Our starting design is an antibody Fv modelled against a leucine-rich repeat (LRR) domain protein from the Cannabaceae family.

The target sequence: MLHIGGQIPTFTRLTDEPLKHIKYLPNSTYIHLYQAYDGEQQHFEEDGFQTLKELLLGKLDGLKVVKIDRGALQLLEEFEVEDCLLMQEIPSNIEQLPSLKSLQIKDMPREFMAGLQPNTGSNYSKIKHITSVAIQ

The starting design: VH: EVQLQQFGAELVKPGASVKISCKASGYISLADFIDWVKQSHGKSLEWIGDIIFRRGETVYNQKFKGKATLTVDKSSSTAYMELRSLTSEDTAIYYCARRHFWIMDHWGQGTSVTVSS VL: DIVMTQSPSSLSVSAGEKVTMSCKSSQSLYIEELGLNFLAWYQQKPGQPPKLLISGASDRYSGVPDRFTGSGSGTDFTLTISSVQAEDLAVYYCQNMIPGQPTFGAGTKLELK

This is the structural model for those sequences.
């Protein structure tokens, strides 16, 4: 399922980088992907997705990597990831997102979760500035 | 995981309004809706509408436009449905259900609304 | 509106018997883009809210016993209880799961002899 801009859900099957297809919706405010992607990488290109406020990546069985280029996602406020079983770590550039205030993580792989543990997680420093973090 | 709390009964007069609540506890996803469903005694289930919990955006069954108003209060994690201009046809049990994407997997216990003079 | 038609309206069987019930939609519920049938089955016991049994026509929800099986595609769907237990006394509803336009069948009432 693909939910864009607060509109009624549009069912779009995305077989390659789904964000390339979403570029045809340049004023998107909300993107929720659930089971709609079987590729290994999501790439938010430099200065891309300037109006996006919410991003949800759910049950994307092939997804391994989310890459965020400099200047992408400047207005993103809420990021949720759930049940992406091949995704081993949080995006490395997440700490550079200036508007991000809520991060929600559910049912992610053990190594993904371990990397976010306070004091012991190798990626904890990337999320410690975020106002609201929920990990389940 | 998610639990939905509804109060059990409301007795109201014809022409009045009632506002019933649905308090959510547990994890609330960006993809979570509260759907409202009417069940008259001995009858099937009838969808009233939904509301996106985090944003408050609504979709209504055309039959219930003008009858029902859906709102959320994010600070108390509570969804509300107001029914206006009540008649005997509005006597029913009203359920809230959490829908994660398209799956209504958690239901409240229902609120019985009885419209009687 | 998608009309959901369930049959029979009621069933009376002995414990341990196999039960099948039908749900037919006025339009296909198969969404090719997702490879999914947008059909759910619910159990409603007396005095209780509906409880989700099956989503996606055949996907058994967590905690639902193996004796409940959903099948079918497109417009024709079946719920099967392989060996009815006393606790299965309920009304069973099918539902069109399409967001913004969900509709329910009239239900099949299961009674034990």
């Amino acid at each position: 399922m693909l939910h864009i801009g607060g509109q009624i859900p549009t069912f779009t099957r995305l077989t390659d980088e789904p964000l390339k297809h979403i570029k045809y919706l340049p004023n998107s405010t909300y993107i929720h992907l659930y089971q709609a992607y079987d590729g290994e990488q999501q790439h938010f290109e430099e200065d891309g997705f300037q109006t996006l406020k919410e991003l949800l990546l759910g049950k994307l069985d092939g997804l391994k990597v989310v890459k965020i280029d400099r200047g992408a996602l400047q207005l993103l406020e809420e990021f949720e990831v759930e049940d992406c079983l091949l995704m081993q770590e949080i995006p490395s550039n997440i700490e550079q997102l200036p508007s991000l205030k809520s991060l929600q993580i559910k049912d992610m792989p053990r190594e993904f979760m371990a990397g976010l543990q306070p004091n012991t997680g190798s990626n904890y420093s990337k999320i410690k500035h975020i106002t609201s973090v929920a990990i389940q | 995981e998610v639990q939905l709390q509804q109060f059990g009964a409301e007795l109201v007069k014809p022409g009045a309004s009632v506002k019933i609540s649905c308090k959510a506890s547990g994890y609330i996803s960006l993809a979570d809706f509260i759907d409202w469903v009417k069940q008259s005694h001995g009858k099937s289930l009838e969808w009233i509408g939904d509301i996106i919990f985090r944003r408050g955006e609504t979709v209504y069954n055309q039959k219930f436009k003008g009858k029902a108003t859906l709102t959320v209060d994010k600070s108390s994690s509570t969804a509300y449905m107001e029914l206006r201009s009540l008649t005997s046809e509005d006597t029913a049990i009203y359920y809230c259900a959490r829908r994660h994407f398209w799956i209504m997997d958690h239901w409240g216990q229902g609120t019985s609304v009885t419209v009687s003079s | 509106d998608i009309v959901m038609t369930q049959s029979p309206s009621s069933l009376s069987v002995s414990a341990g018997e196999k039960v099948t019930m039908s749900c037919k939609s006025s339009q296909s519920l198969y969404i090719e883009e997702l490879g999914l049938n947008f059909l759910a089955w619910y159990q409603q016991k007396p005095g209780q809210p509906p409880k989700l049994l099956i989503s996606g026509a055949s996907d058994r929800y967590s905690g639902v016993p193996d004796r409940f099986t959903g099948s079918g595609s497109g417009t024709d769907f079946t719920l099967t209880i392989s060996s009815v237990q006393a606790e299965d006394l309920a009304v069973y509803y099918c539902q069109n799961m399409i967001p913004g336009q969900p509709t329910f069948g009239a239900g099949t009432k299961l009674e034990l002899k």

Numbering is sequential along each chain. Antibody residues carry the label VH or VL, and all others belong to the target.

VH lies across the target's strands, where CDR-H1 and CDR-H2 meet the acidic E54, E78 and E80, and CDR-H3 reaches M1, Y34, L56 and E82. VL gathers around F11 in a neighbouring loop.

Every structure and binding effect here is a model prediction, and none should be taken as an experimental finding. Each replacement is made on the best design so far, the template, and compared with it.

## VL L34F

We begin in CDR-L1, where VL L34 rests against M1 and F11, and replace it with phenylalanine. The design ranks about the same, so the template stays. The ring keeps both partners and also reaches T12, which suggests that this spot accepts either hydrophobic side chain.

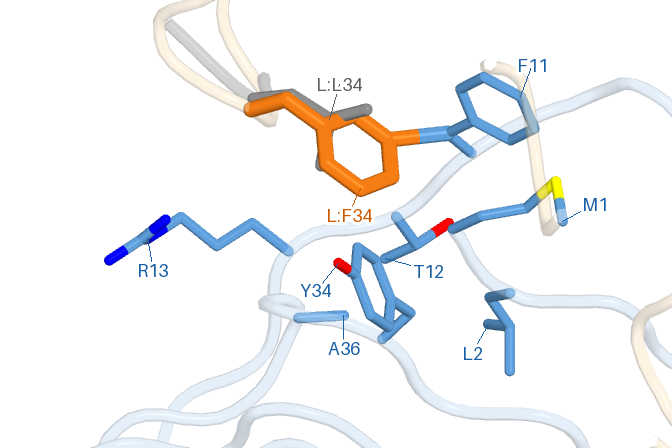
VL L34F near target M1, F11 and T12, with the old side chain gray, the new one orange and target residues blue. Dashes in these pictures mark polar contacts in a single prediction; some don't hold up in repeat predictions, and the text doesn't count them.

## VH R55A

In CDR-H2, VH R55 lies against Y30 and forms a salt bridge with E54. Replacing it with alanine is predicted to diminish binding, and we keep arginine. The model cannot place this design confidently, but a methyl group plausibly lacks both the reach and the charge to engage those partners.

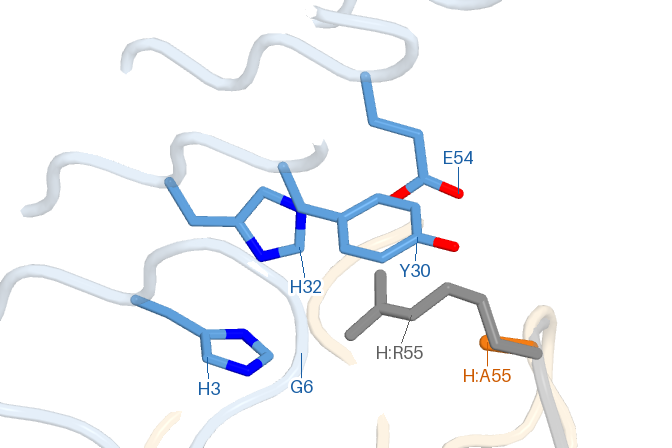
VH R55A laid onto the earlier design's pose, near target Y30 and E54.

## VH S29R

Next, VH S29, a CDR-H1 residue hydrogen-bonded to E80, becomes arginine. This is expected to hurt, so serine remains. No reliable pose emerges. Although arginine complements a glutamate in charge, it may be too long for a place where little serine already reaches its partner.

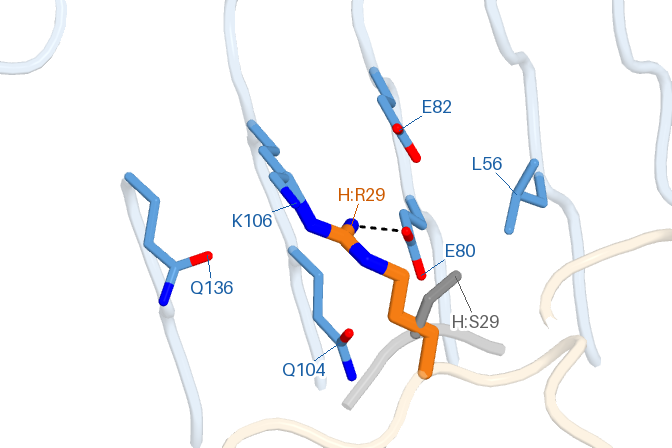
VH S29R with target E80, E82 and K106.

## VH R54N

VH R54 makes a salt bridge with E78 and a hydrogen bond to Q104. With asparagine in its place, the design ranks better and becomes the template. VH N54 hydrogen-bonds to both E54 and E78, while VH F101 loses touch with M1. A short, neutral amide may fit these glutamates more neatly than a long, flexible arginine.

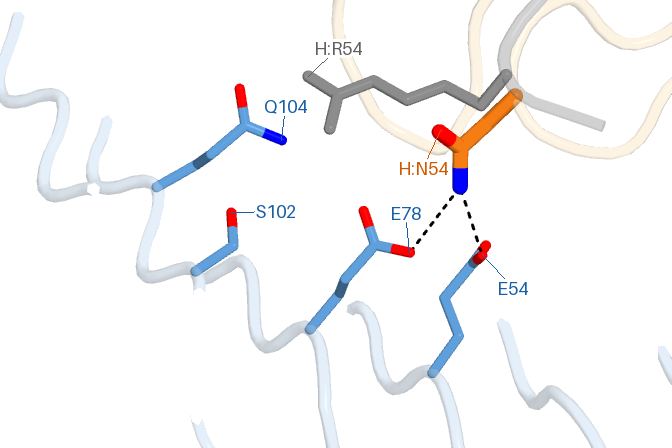
VH R54N with target E54, E78 and Q104.

## VH I52W

Also in CDR-H2, VH I52 only grazes H3 and H32. Tryptophan here is predicted to boost binding, and we carry it forward alongside VH R54N. The indole settles against H3, Y30, H32 and E54, and VH Y27 gains a hydrogen bond to Q104. The broad ring probably covers a largely aromatic surface that isoleucine leaves underused.

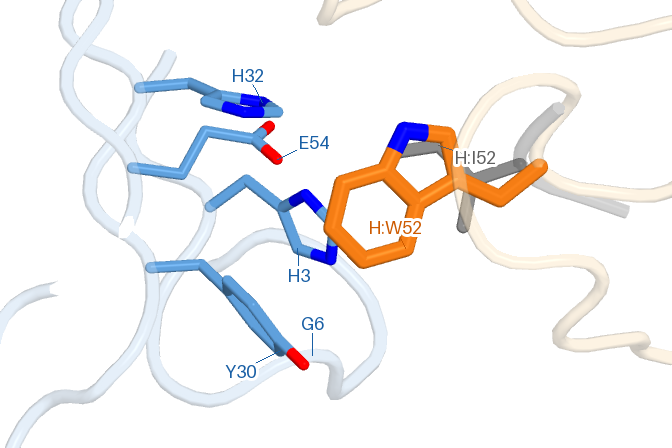
VH I52W with target H3, Y30, H32 and E54.

## VL Q101L

In CDR-L3, VL Q101 has no lasting contact with the target. Changing it to leucine leaves predicted binding essentially unchanged, and glutamine stays. Leucine finds no steady partner either, so the position seems to lie outside the interface.

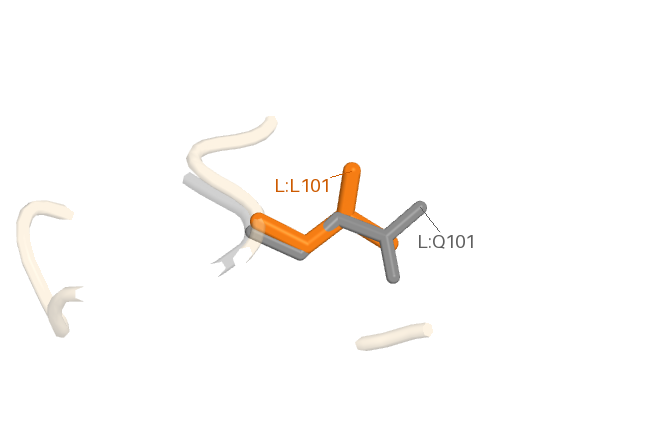
VL Q101L, with no target residue close enough to show.

## VH F53I

VH F53, in CDR-H2, likewise makes no consistent target contact. The design with isoleucine ranks worse and is set aside. Isoleucine finds no partner, yet the pose shifts. VH R55 gains a hydrogen bond to Y30, while VH Y27 loses its bond to E80 and the VH I28 backbone loses its bond to Q104. Phenylalanine may support the binding loops from within the antibody.

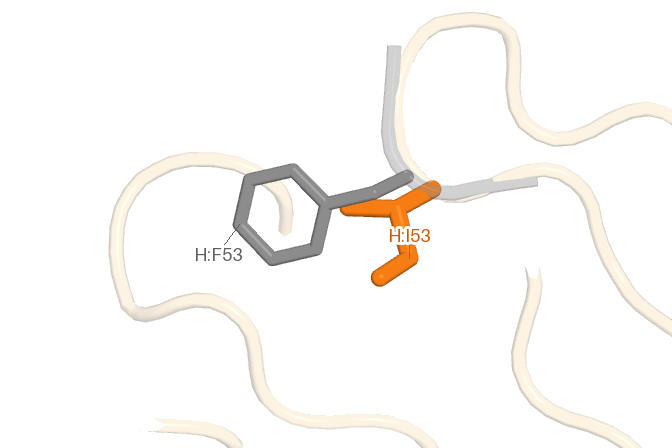
VH F53I, with no target residue near enough to be drawn.

## VH L30N

The side chain of VH L30 lies against E54, E78 and E80, and its backbone hydrogen-bonds to E80. We can expect asparagine here to hurt, so the template keeps leucine. Asparagine bonds to E78, but the pose moves, and VH Y27, VH I28 and VH N54 each lose a hydrogen bond. Even among acids, leucine's shape and nonpolar bulk seem to count for more than a polar partner.

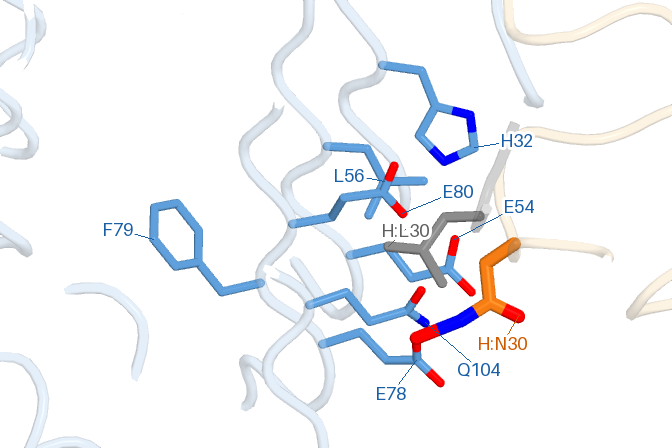
VH L30N with target E54, E78 and E80.

## VH F101N

In CDR-H3, VH F101 sits against M1, Y34 and L56 in the current template. Asparagine is predicted to diminish binding sharply and is not kept. The resulting pose is too uncertain to interpret, though a small polar amide is probably a poor substitute for a ring on this hydrophobic patch.

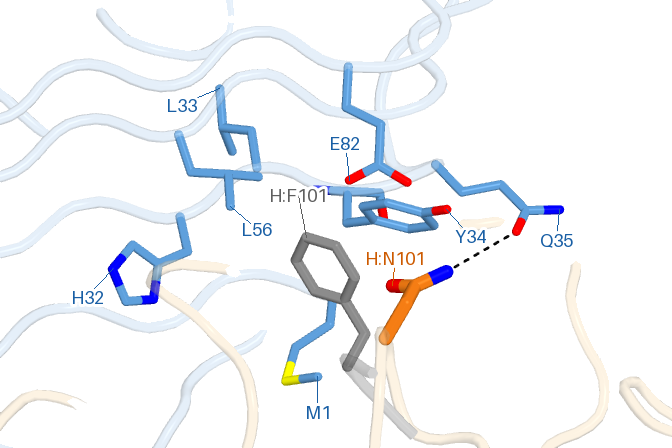
VH F101N with target M1, Y34 and L56.

## VL F38L

Back in CDR-L1, VL F38 leans on F11, and we replace it with leucine. This is expected to help, and it joins the two VH replacements in the template. Leucine still touches F11, while new contacts appear elsewhere: VH L30 with F79, VH W52 with G5, and VL E33 with R13. Perhaps the smaller hydrophobic side chain lets both chains settle more closely.

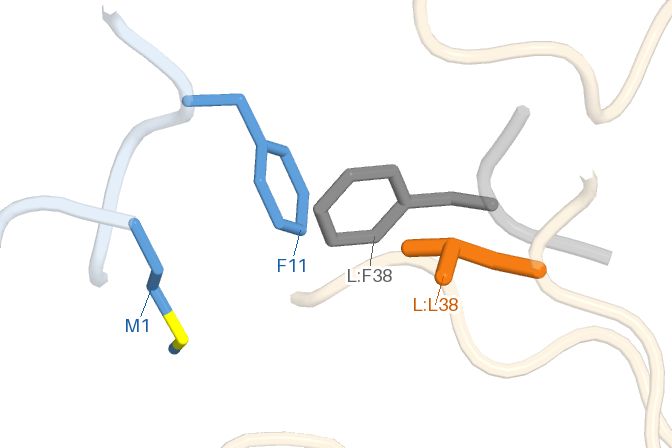
VL F38L with target M1 and F11.

## VH F101S

We return to VH F101, still against M1, Y34 and L56, this time with serine. The design ranks far worse, and phenylalanine stays. Of those partners serine retains only Y34, and VH L30, VH A31 and VH W52 also lose contacts. Together with the asparagine result, this suggests that the patch needs a large hydrophobic group.

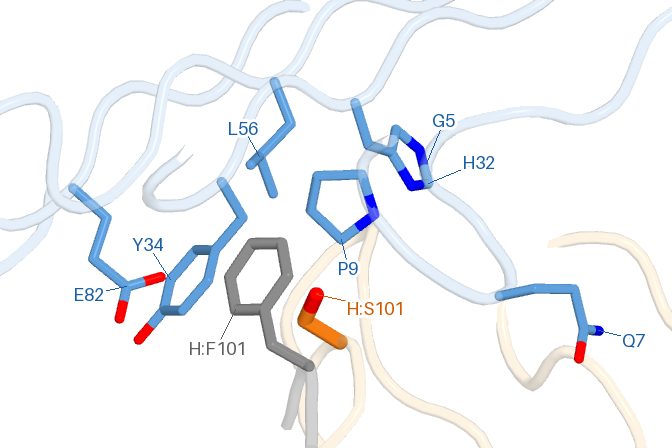
VH F101S with target H32, Y34 and L56.

## VL L38R

Now VL L38, in contact with F11, becomes arginine. The model predicts greatly diminished binding, so we retain leucine. Arginine makes no steady target contact, and VH L30, VH F33 and VH W52 lose packing too. Since phenylalanine and leucine both engage F11, a long, charged side chain probably does not suit this nonpolar spot.

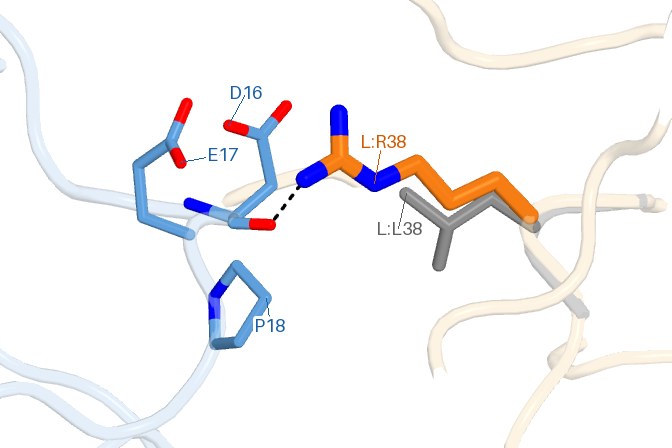
VL L38R, with the old binder laid onto the new pose, near target D16, E17 and P18.

## VH W52H

VH W52 now covers H3, G5, Y30, H32 and E54. Histidine in its place is expected to hurt badly, leaving tryptophan in the template. The smaller ring just brushes H32 and E54. Although VH E57 picks up Y30, VH Y27 and VH I28 lose their hydrogen bonds to the target. Both isoleucine and histidine appear too small to span this surface.

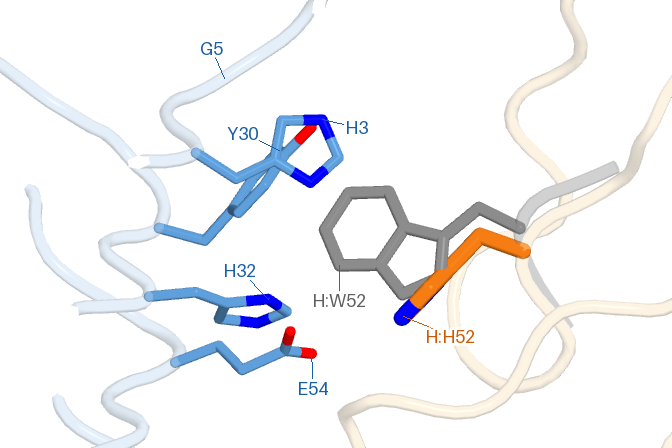
VH W52H with target H3, G5, Y30, H32 and E54.

## VH L30V

VH L30 currently touches E54, E78, F79 and E80, and here it becomes valine. This design ranks much worse, so leucine stays. Valine preserves the backbone bond to E80 and lies against L56 and E78, but the remaining packing goes, as does the bond from VH Y27 to Q104. Hydrophobicity alone seems insufficient: valine is shorter and asparagine is polar, and neither reproduces leucine's fit.

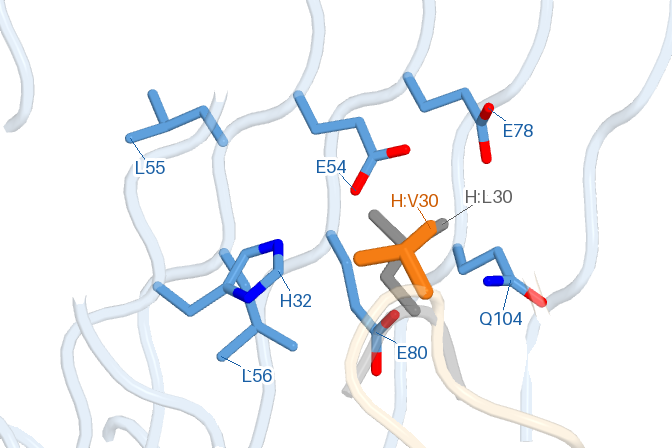
VH L30V with target E54, L56, E78 and E80.

## VH E57R

In CDR-H2, VH E57 hydrogen-bonds to the backbone of G6. Reversing its charge with arginine is predicted to diminish binding substantially, and we keep glutamate. Arginine also bonds to the G6 backbone, so that contact does not explain the result. Elsewhere, VH W52 loses H3, VH A31 loses H32, and VH L30 trades F79 for L56, hinting at a disturbed fit.

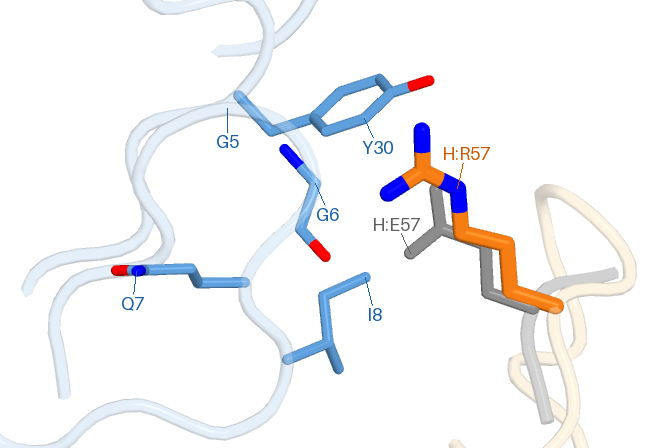
VH E57R with target G5, G6 and Y30.

The best design overall combines VH I52W/R54N with VL F38L. It ranks far better than the start, and its interface is predicted with confidence.

Its sequence: VH: EVQLQQFGAELVKPGASVKISCKASGYISLADFIDWVKQSHGKSLEWIGDIWFNRGETVYNQKFKGKATLTVDKSSSTAYMELRSLTSEDTAIYYCARRHFWIMDHWGQGTSVTVSS VL: DIVMTQSPSSLSVSAGEKVTMSCKSSQSLYIEELGLNLLAWYQQKPGQPPKLLISGASDRYSGVPDRFTGSGSGTDFTLTISSVQAEDLAVYYCQNMIPGQPTFGAGTKLELK

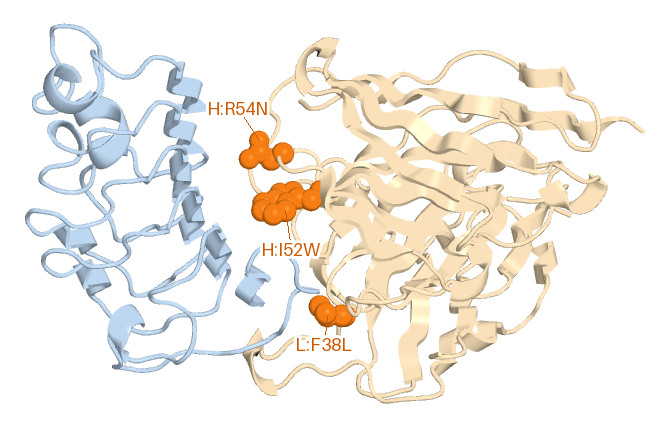
The final complex, with the target pale blue, the binder pale orange and side chains that differ from the start as orange spheres.

So what does this target want? The predictions favor well-fitted hydrophobic side chains: tryptophan at VH 52 over H3, Y30 and H32, phenylalanine at VH 101 against M1, Y34 and L56, and leucine at VH 30 along E78 to E80. Beside F11, they prefer leucine at VL 38, while VL 34 accepts leucine or phenylalanine.

Along the target's glutamates, they favor a small serine at VH 29, a neutral asparagine at VH 54 and a salt-bridging arginine at VH 55. VH Y27, bonded to E80 and Q104, is never replaced, but several poorer designs loosen its hold.

The predictions argue against smaller or polar side chains at VH 30, 52 and 101, and against arginine at VH 29, VH 57 or VL 38, however acidic parts of the target look. They also favor keeping VH F53, which seems to matter without any steady contact of its own.